Changing a nanobody against a ubiquinone-binding protein

The target is a ubiquinone-binding protein from Pseudomonadota. Its site combines an exposed strand, neighboring loops and a helical stretch with greasy side chains. The binder is a nanobody of 113 residues. Nothing here is measured: all structures and outcomes are computed predictions.

Target sequence: MREVKRSALVAQTPGRMYALVNDVESYPSFVPWCHYARVESRSAEEIVATLGVRRGPLQAEFTTRNELEPPRRVRMHLLRGPFRTLEGEWLITPIGDVGTRVELTMRFEFASSLAAMMFEPLFEQTVASLVDAFVTRARELHV

Starting nanobody: QVQLQESGGGLVQPGGSLRLSCAASGTISRTSLLGWYRQAPGKERELVASILLRYLISYAESVEGRFTISRDNVKNTLYLQMNSLKPEDTAMYYCRDDDTKSWGQGTQVTVSS

Predicted structure:
Amino acid sequence: MREVKRSALVAQTPGRMYALVNDVESYPSFVPWCHYARVESRSAEEIVATLGVRRGPLQAEFTTRNELEPPRRVRMHLLRGPFRTLEGEWLITPIGDVGTRVELTMRFEFASSLAAMMFEPLFEQTVASLVDAFVTRARELHV
Amino acid sequence: QVQLQESGGGLVQPGGSLRLSCAASGTISRTSLLGWYRQAPGKERELVASILLRYLISYAESVEGRFTISRDNVKNTLYLQMNSLKPEDTAMYYCRDDDTKSWGQGTQVTVSS
Repeated sequence: MREVKRSALVAQTPGRMYALVNDVESYPSFVPWCHYARVESRSAEEIVATLGVRRGPLQAEFTTRNELEPPRRVRMHLLRGPFRTLEGEWLITPIGDVGTRVELTMRFEFASSLAAMMFEPLFEQTVASLVDAFVTRARELHV
Repeated sequence: QVQLQESGGGLVQPGGSLRLSCAASGTISRTSLLGWYRQAPGKERELVASILLRYLISYAESVEGRFTISRDNVKNTLYLQMNSLKPEDTAMYYCRDDDTKSWGQGTQVTVSS
């Protein structure tokens, strides 16, 4: 079982960051490791999304049900992928008058012990970089 | 016990293609990491490609873009499509089921003019 917890402060409104997190189809345009993204369904309560990952020797695809708790939380539950477990959470918190804290927590375990030994460290780094990609994107949207 | 049986090897010219198959006589776990390995004369056996379910795939750098691993869960069969073959791909090719640590007997691939 691996756990990744990353956060950043951004000069954007909480609403804008919540919208960016949920705009899954745009991820390939600004998340370097995201090869493709598809939204399989969307409602007020959830988004079912599939992400394709390419990072060095690692190629992976997984699908999550993203439970929407507006305006500040998204919970991600595994539907399909090479994991025994995968759970995640975006938490978006106003900070003072002008900032927003964006937090990602992800816990996962690959379904094979050998795959875990081979690829979990690389996937952990991949997930950790996601917050950095959002910080960069948030800056671009101001410009 | 799972018995693994490779097929599809042979002699091919450089630039040619082959498709290797690995059939199991028994049950392979859906969560097992399956792999193709190869061993050239005088060299150690090396991982060529691996797959977990259909969602996690890796390739050795030397074959990326030329080889494609896939799995048919209904037929319980692992495949390796090998395109743009080079003389350095010449080796005995083995499939492996990591869950049972089982190997096949191997199938020879020879790439020469």

Numbering runs sequentially along each chain, rather than by an antibody scheme. Each candidate makes changes to the incumbent, the best binder so far, and is compared with it.

The first candidate is Leu33Phe/Tyr59His. In CDR1, Leu33 rests against target Leu114 and Ala115, while Tyr59 in CDR2 grazes target Pro57 and Gln59. Against the target, this form is predicted to perform worse than the incumbent. It has no reliable placement, so its contacts cannot be read, though a rigid phenyl ring may fit the helix poorly.

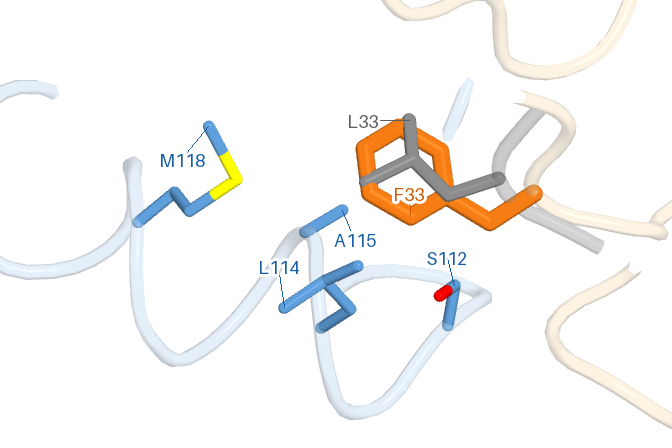
Leu33Phe near target Leu114 and Ala115, with the old side chain gray, the new one orange and target residues blue. Only one of the repeated predictions is pictured each time, with dashes for its possible hydrogen bonds; only those that persist from model to model count as bonds in the text.

Next comes Tyr55Pro/Tyr59Gly. Tyr55 in CDR2 makes a backbone hydrogen bond with target Glu61 and lies against Glu61, Gly81 and Pro82, whereas Tyr59 touches only lightly. The predicted effect on binding is unfavorable. No clear binding mode emerges. Proline lacks an amide hydrogen and glycine adds flexibility, so either could disturb the backbone pairing.

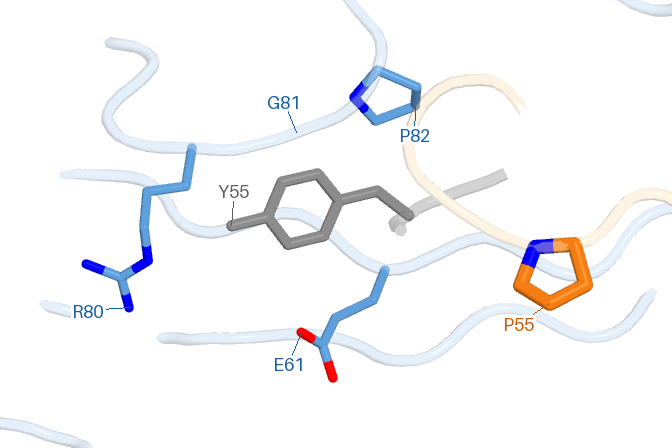
Tyr55Pro on the incumbent's pose, with target Glu61, Gly81 and Pro82.

Thr31Leu/Asp98Ile replaces a CDR1 residue touching target Ala111 and a CDR3 residue touching target Leu114. Modeling suggests that the binder loses affinity. Its position becomes uncertain, so added hydrophobicity alone seems insufficient here.

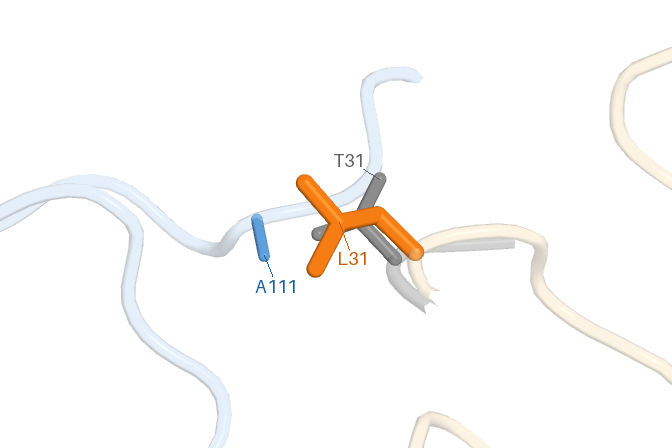
Thr31Leu beside target Ala111.

Tyr55Phe/Asp98Asn removes the hydroxyl from the ring over target Gly81 and Pro82, and the charge beside target Leu114. Compared with the incumbent, the binder shows a predicted loss of affinity. Both changes are conservative, yet the complex is poorly defined and offers no explanation.

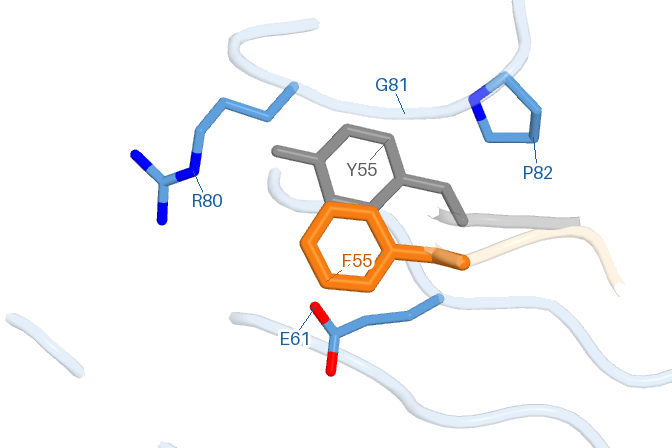
Tyr55Phe on the incumbent's pose, with target Glu61, Gly81 and Pro82.

Leu56Ser/Ile57Lys alters the middle of CDR2. Leu56 sits among target Leu58, Pro82, Phe110 and Phe119, and Ile57 pairs its backbone with target Gln59. This form is expected to perform worse than the incumbent. It finds no dependable fit, plausibly because small, polar serine leaves a hydrophobic hollow unfilled.

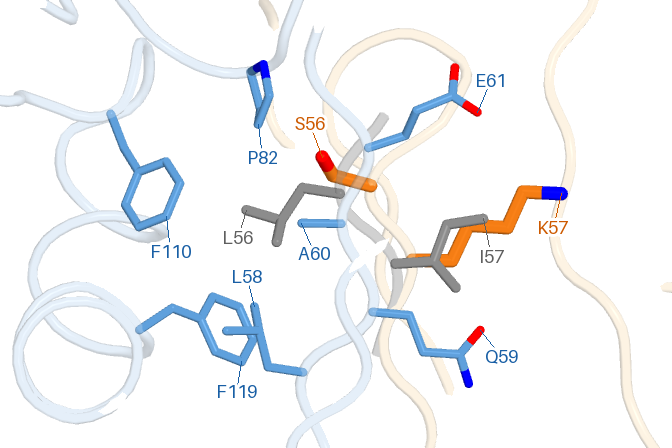
Leu56Ser/Ile57Lys on the incumbent's pose, with target Leu58, Gln59, Phe110 and Phe119.

Thr31Val/Tyr55Phe removes hydroxyls from the residues facing target Ala111 and Pro82, respectively. The computed call on binding is unfavorable, and the placement is unresolved. Both candidates with Phe55 lose ground, hinting that the tyrosine hydroxyl matters, although each carries another change.

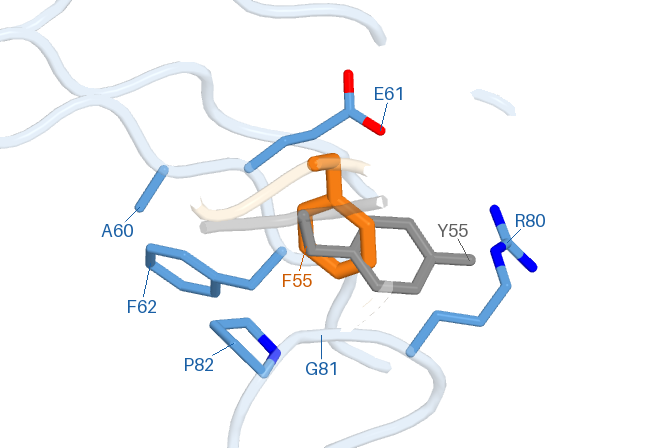
Tyr55Phe on the incumbent's pose, with target Glu61, Arg80 and Pro82.

In Leu52Tyr/Leu56Ser, CDR2 gives up Leu52, which meets target Pro82 and Ser112, and the leucine reaching target Phe110 and Phe119. Modeling points to lower affinity. No trustworthy complex forms; tyrosine might crowd one spot while serine underfills the other.

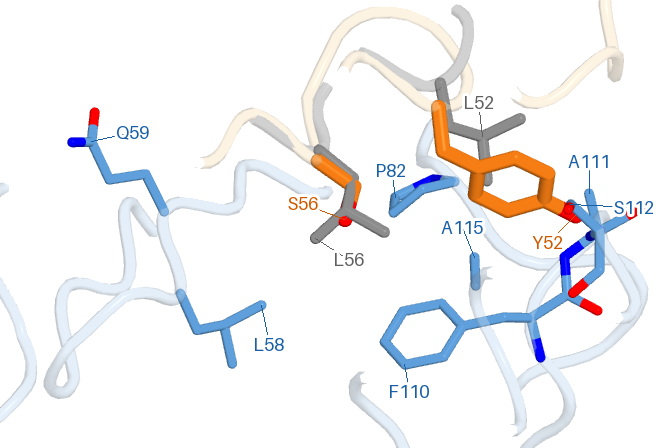
Leu52Tyr/Leu56Ser on the incumbent's pose, with target Pro82, Phe110 and Ser112.

Leu52Tyr/Arg96Trp enlarges the same neighbor of target Pro82 and replaces CDR3's Arg96, which brushes target Leu114. Relative to the incumbent, predicted affinity falls. The binding geometry is unclear, and either bulky ring could be responsible.

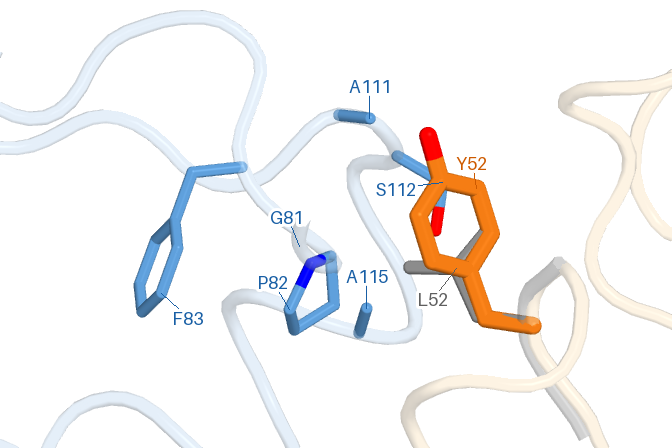
Leu52Tyr near target Pro82, Ser112 and Ala115.

Ser58Met/Tyr59Ile changes the end of CDR2, where Ser58 touches target Phe119 and Tyr59 skims target Pro57 and Gln59. This form is predicted to outperform the incumbent, and replaces it. Met58 contacts both Pro57 and Phe119 of the target, and Ile59 forms a backbone hydrogen bond with Pro57. Methionine probably covers this nonpolar patch better, while strand-favoring isoleucine may help extend the pairing. Their contributions cannot be separated.

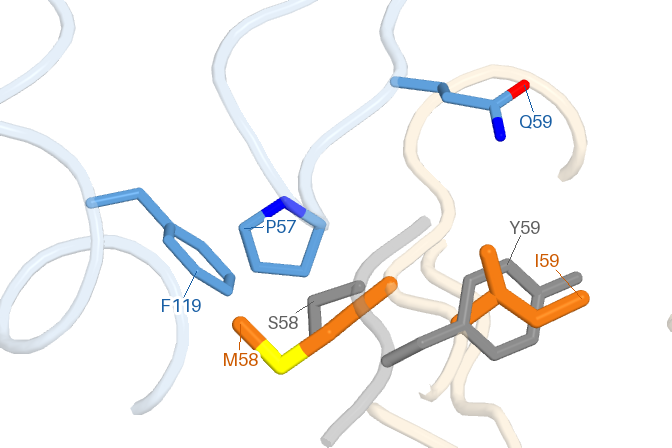
Ser58Met/Tyr59Ile with target Pro57, Gln59 and Phe119.

Leu33Gly/Leu52Phe replaces the leucine on target Leu114 and the one between target Pro82 and Ser112. The predicted effect on binding is strongly unfavorable. The nanobody has no settled position. Glycine removes a packing side chain, and another aromatic at position 52 may be too large.

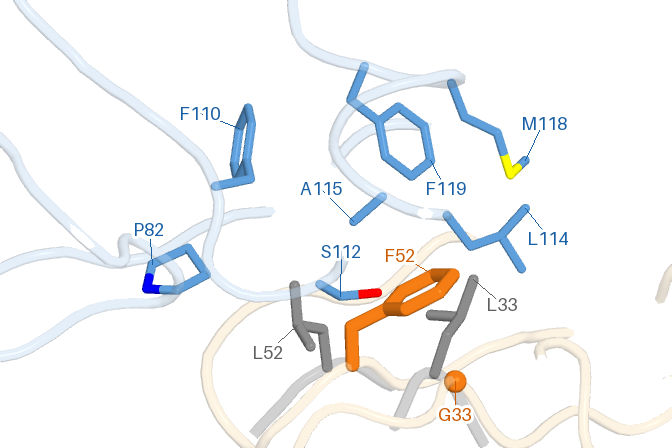
Leu33Gly/Leu52Phe with target Pro82, Ser112 and Leu114.

Tyr55Lys/Ile59Leu alters residues whose backbones bond to target Glu61 and Pro57; the tyrosine also covers target Arg80, Gly81 and Pro82. Modeling suggests a large loss of affinity, with no credible arrangement of the pair. Lysine lacks the flat ring and could be repelled by Arg80, though the leucine may contribute.

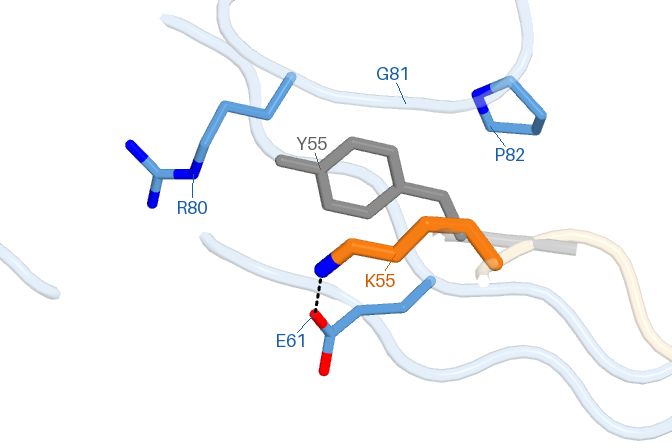
Tyr55Lys near target Glu61, Arg80 and Pro82.

Thr31Leu/Asp98Glu lengthens the side chains touching target Ala111 and Leu114, respectively. Compared with the incumbent, the binder shows a computed loss of affinity. Glu98 keeps the Leu114 contact, but Leu31 only grazes target Ala111 and Ser112, suggesting that leucine sits less snugly than threonine.

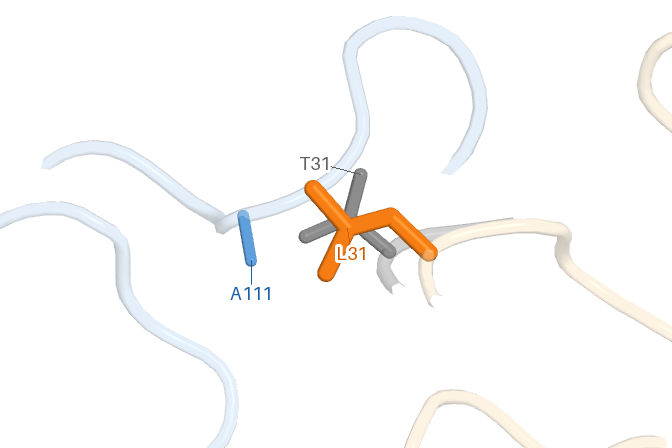
Thr31Leu next to target Ala111.

Met58Tyr/Asp99Asn replaces the methionine on target Pro57 and Phe119, and a CDR3 aspartate in faint contact with target Ser112 and Leu114. This form is predicted to perform better and becomes the incumbent. Tyr58 keeps the same partners, while Asn99 just reaches Ser112. The contacts do not explain the gain; a broader ring or the removal of a charge might help.

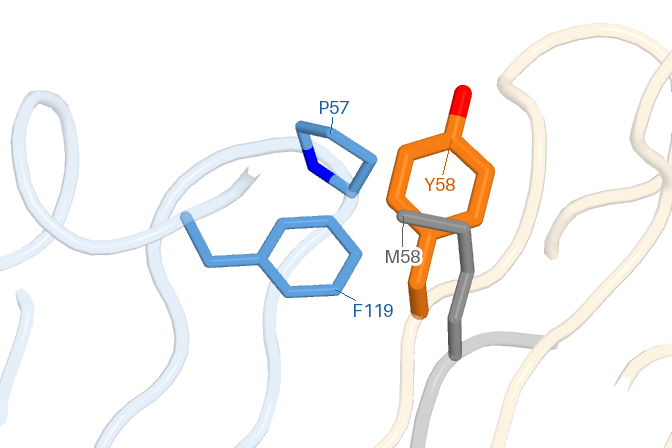
Met58Tyr with target Pro57 and Phe119.

Tyr55Lys/Leu56Tyr changes the ring over target Gly81 and Pro82, and the leucine against target Phe110 and Phe119. The computed call is strongly unfavorable. No convincing placement remains, perhaps because one change sacrifices flat packing and the other overfills the hollow.

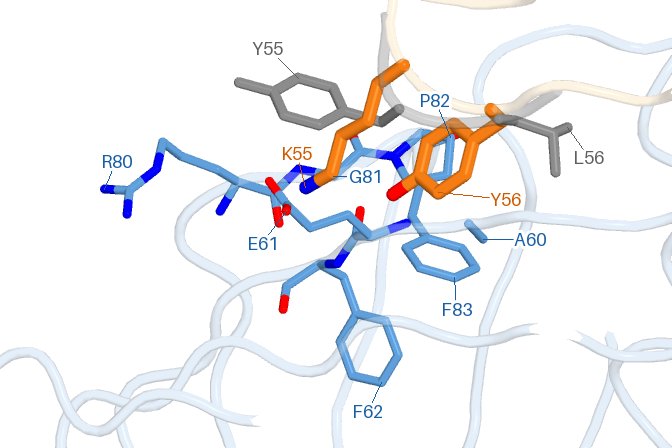
Tyr55Lys/Leu56Tyr on the incumbent's pose, with target Ala60, Glu61 and Pro82.

Ile57Arg/Tyr58Met replaces the backbone partner of target Gln59 and the ring on target Pro57 and Phe119. Modeling suggests a gain in affinity, making this the incumbent. Arg57 retains the backbone bond, and Met58 now meets target Leu58 and Met118. Binder Leu52 moves from target Pro82 to Leu114 and Ala115, and binder Leu53 reaches target Ala111. Binder Thr31 and Leu33 lose target Ala111 and Ala115, respectively. The benefit may come from this reseating, which cannot be assigned to either change alone.

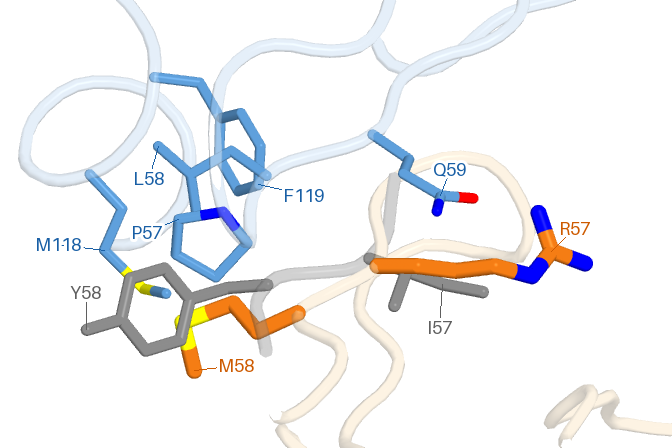
Ile57Arg/Tyr58Met with target Pro57, Leu58, Gln59, Met118 and Phe119.

Leu33Val/Met58Tyr shortens the side chain on target Leu114 and replaces the methionine against target Leu58 and Met118. Relative to the incumbent, predicted affinity drops sharply. Val33 still touches Leu114, and Tyr58 meets target Pro57, Met118 and Phe119. Binder Leu52 slips from target Leu114 and Ala115 to Ser112, and binder Leu53 loses target Ala111. The reseating seems partly undone, despite binder Leu56 and Asp98 regaining target Leu58 and Leu114, respectively. Since Tyr58 appeared in an earlier gain, either its effect depends on context or valine is costly.

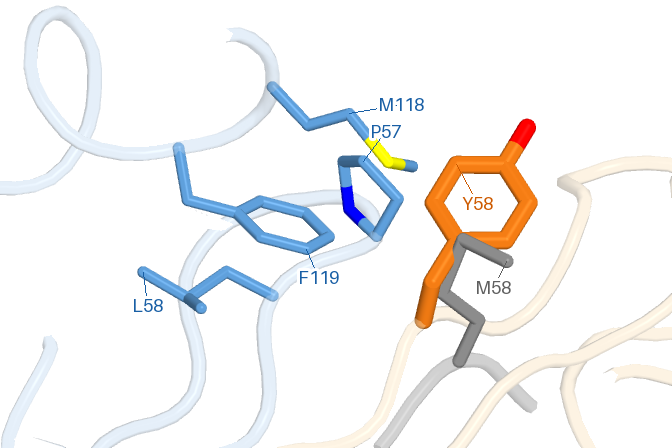
Met58Tyr with target Pro57, Leu58, Met118 and Phe119.

The best design overall carries Ile57Arg/Ser58Met/Tyr59Ile/Asp99Asn. It is predicted to bind far better than the starting nanobody, with moderate confidence in the modeled interface.

Final nanobody: QVQLQESGGGLVQPGGSLRLSCAASGTISRTSLLGWYRQAPGKERELVASILLRYLRMIAESVEGRFTISRDNVKNTLYLQMNSLKPEDTAMYYCRDDNTKSWGQGTQVTVSS

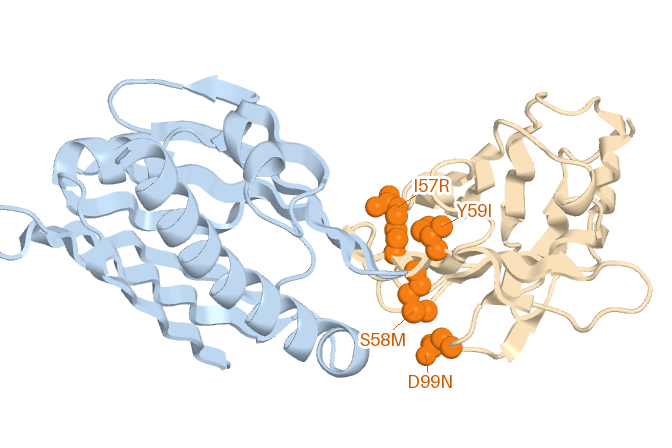
The whole final complex, with the target pale blue, the binder pale orange and side chains that differ from the start as orange spheres.

For this target, the predictions favor a CDR2 that pairs with the exposed strand, through backbone bonds from binder positions 55, 57 and 59 to target Glu61, Gln59 and Pro57. Position 57 accommodates isoleucine or arginine, and isoleucine suits 59. Beside the strand, framework Glu64 keeps a salt bridge with target Arg54.

The favored side chains are tyrosine at 55, over target Arg80, Gly81 and Pro82, and leucine at 56, against target Phe110 and Phe119. Position 58 prefers a sizable residue capable of nonpolar packing, methionine in the best design. Leucines at 33, 52 and 53 cover target Leu114, Ala115 and Ala111, with threonine at 31 alongside.

The predictions discourage aromatics at 52, serine or tyrosine at 56, and replacing Thr31, Leu33, Tyr55 or Asp98. Because every candidate pairs its changes, these are patterns across combinations rather than verdicts on single residues.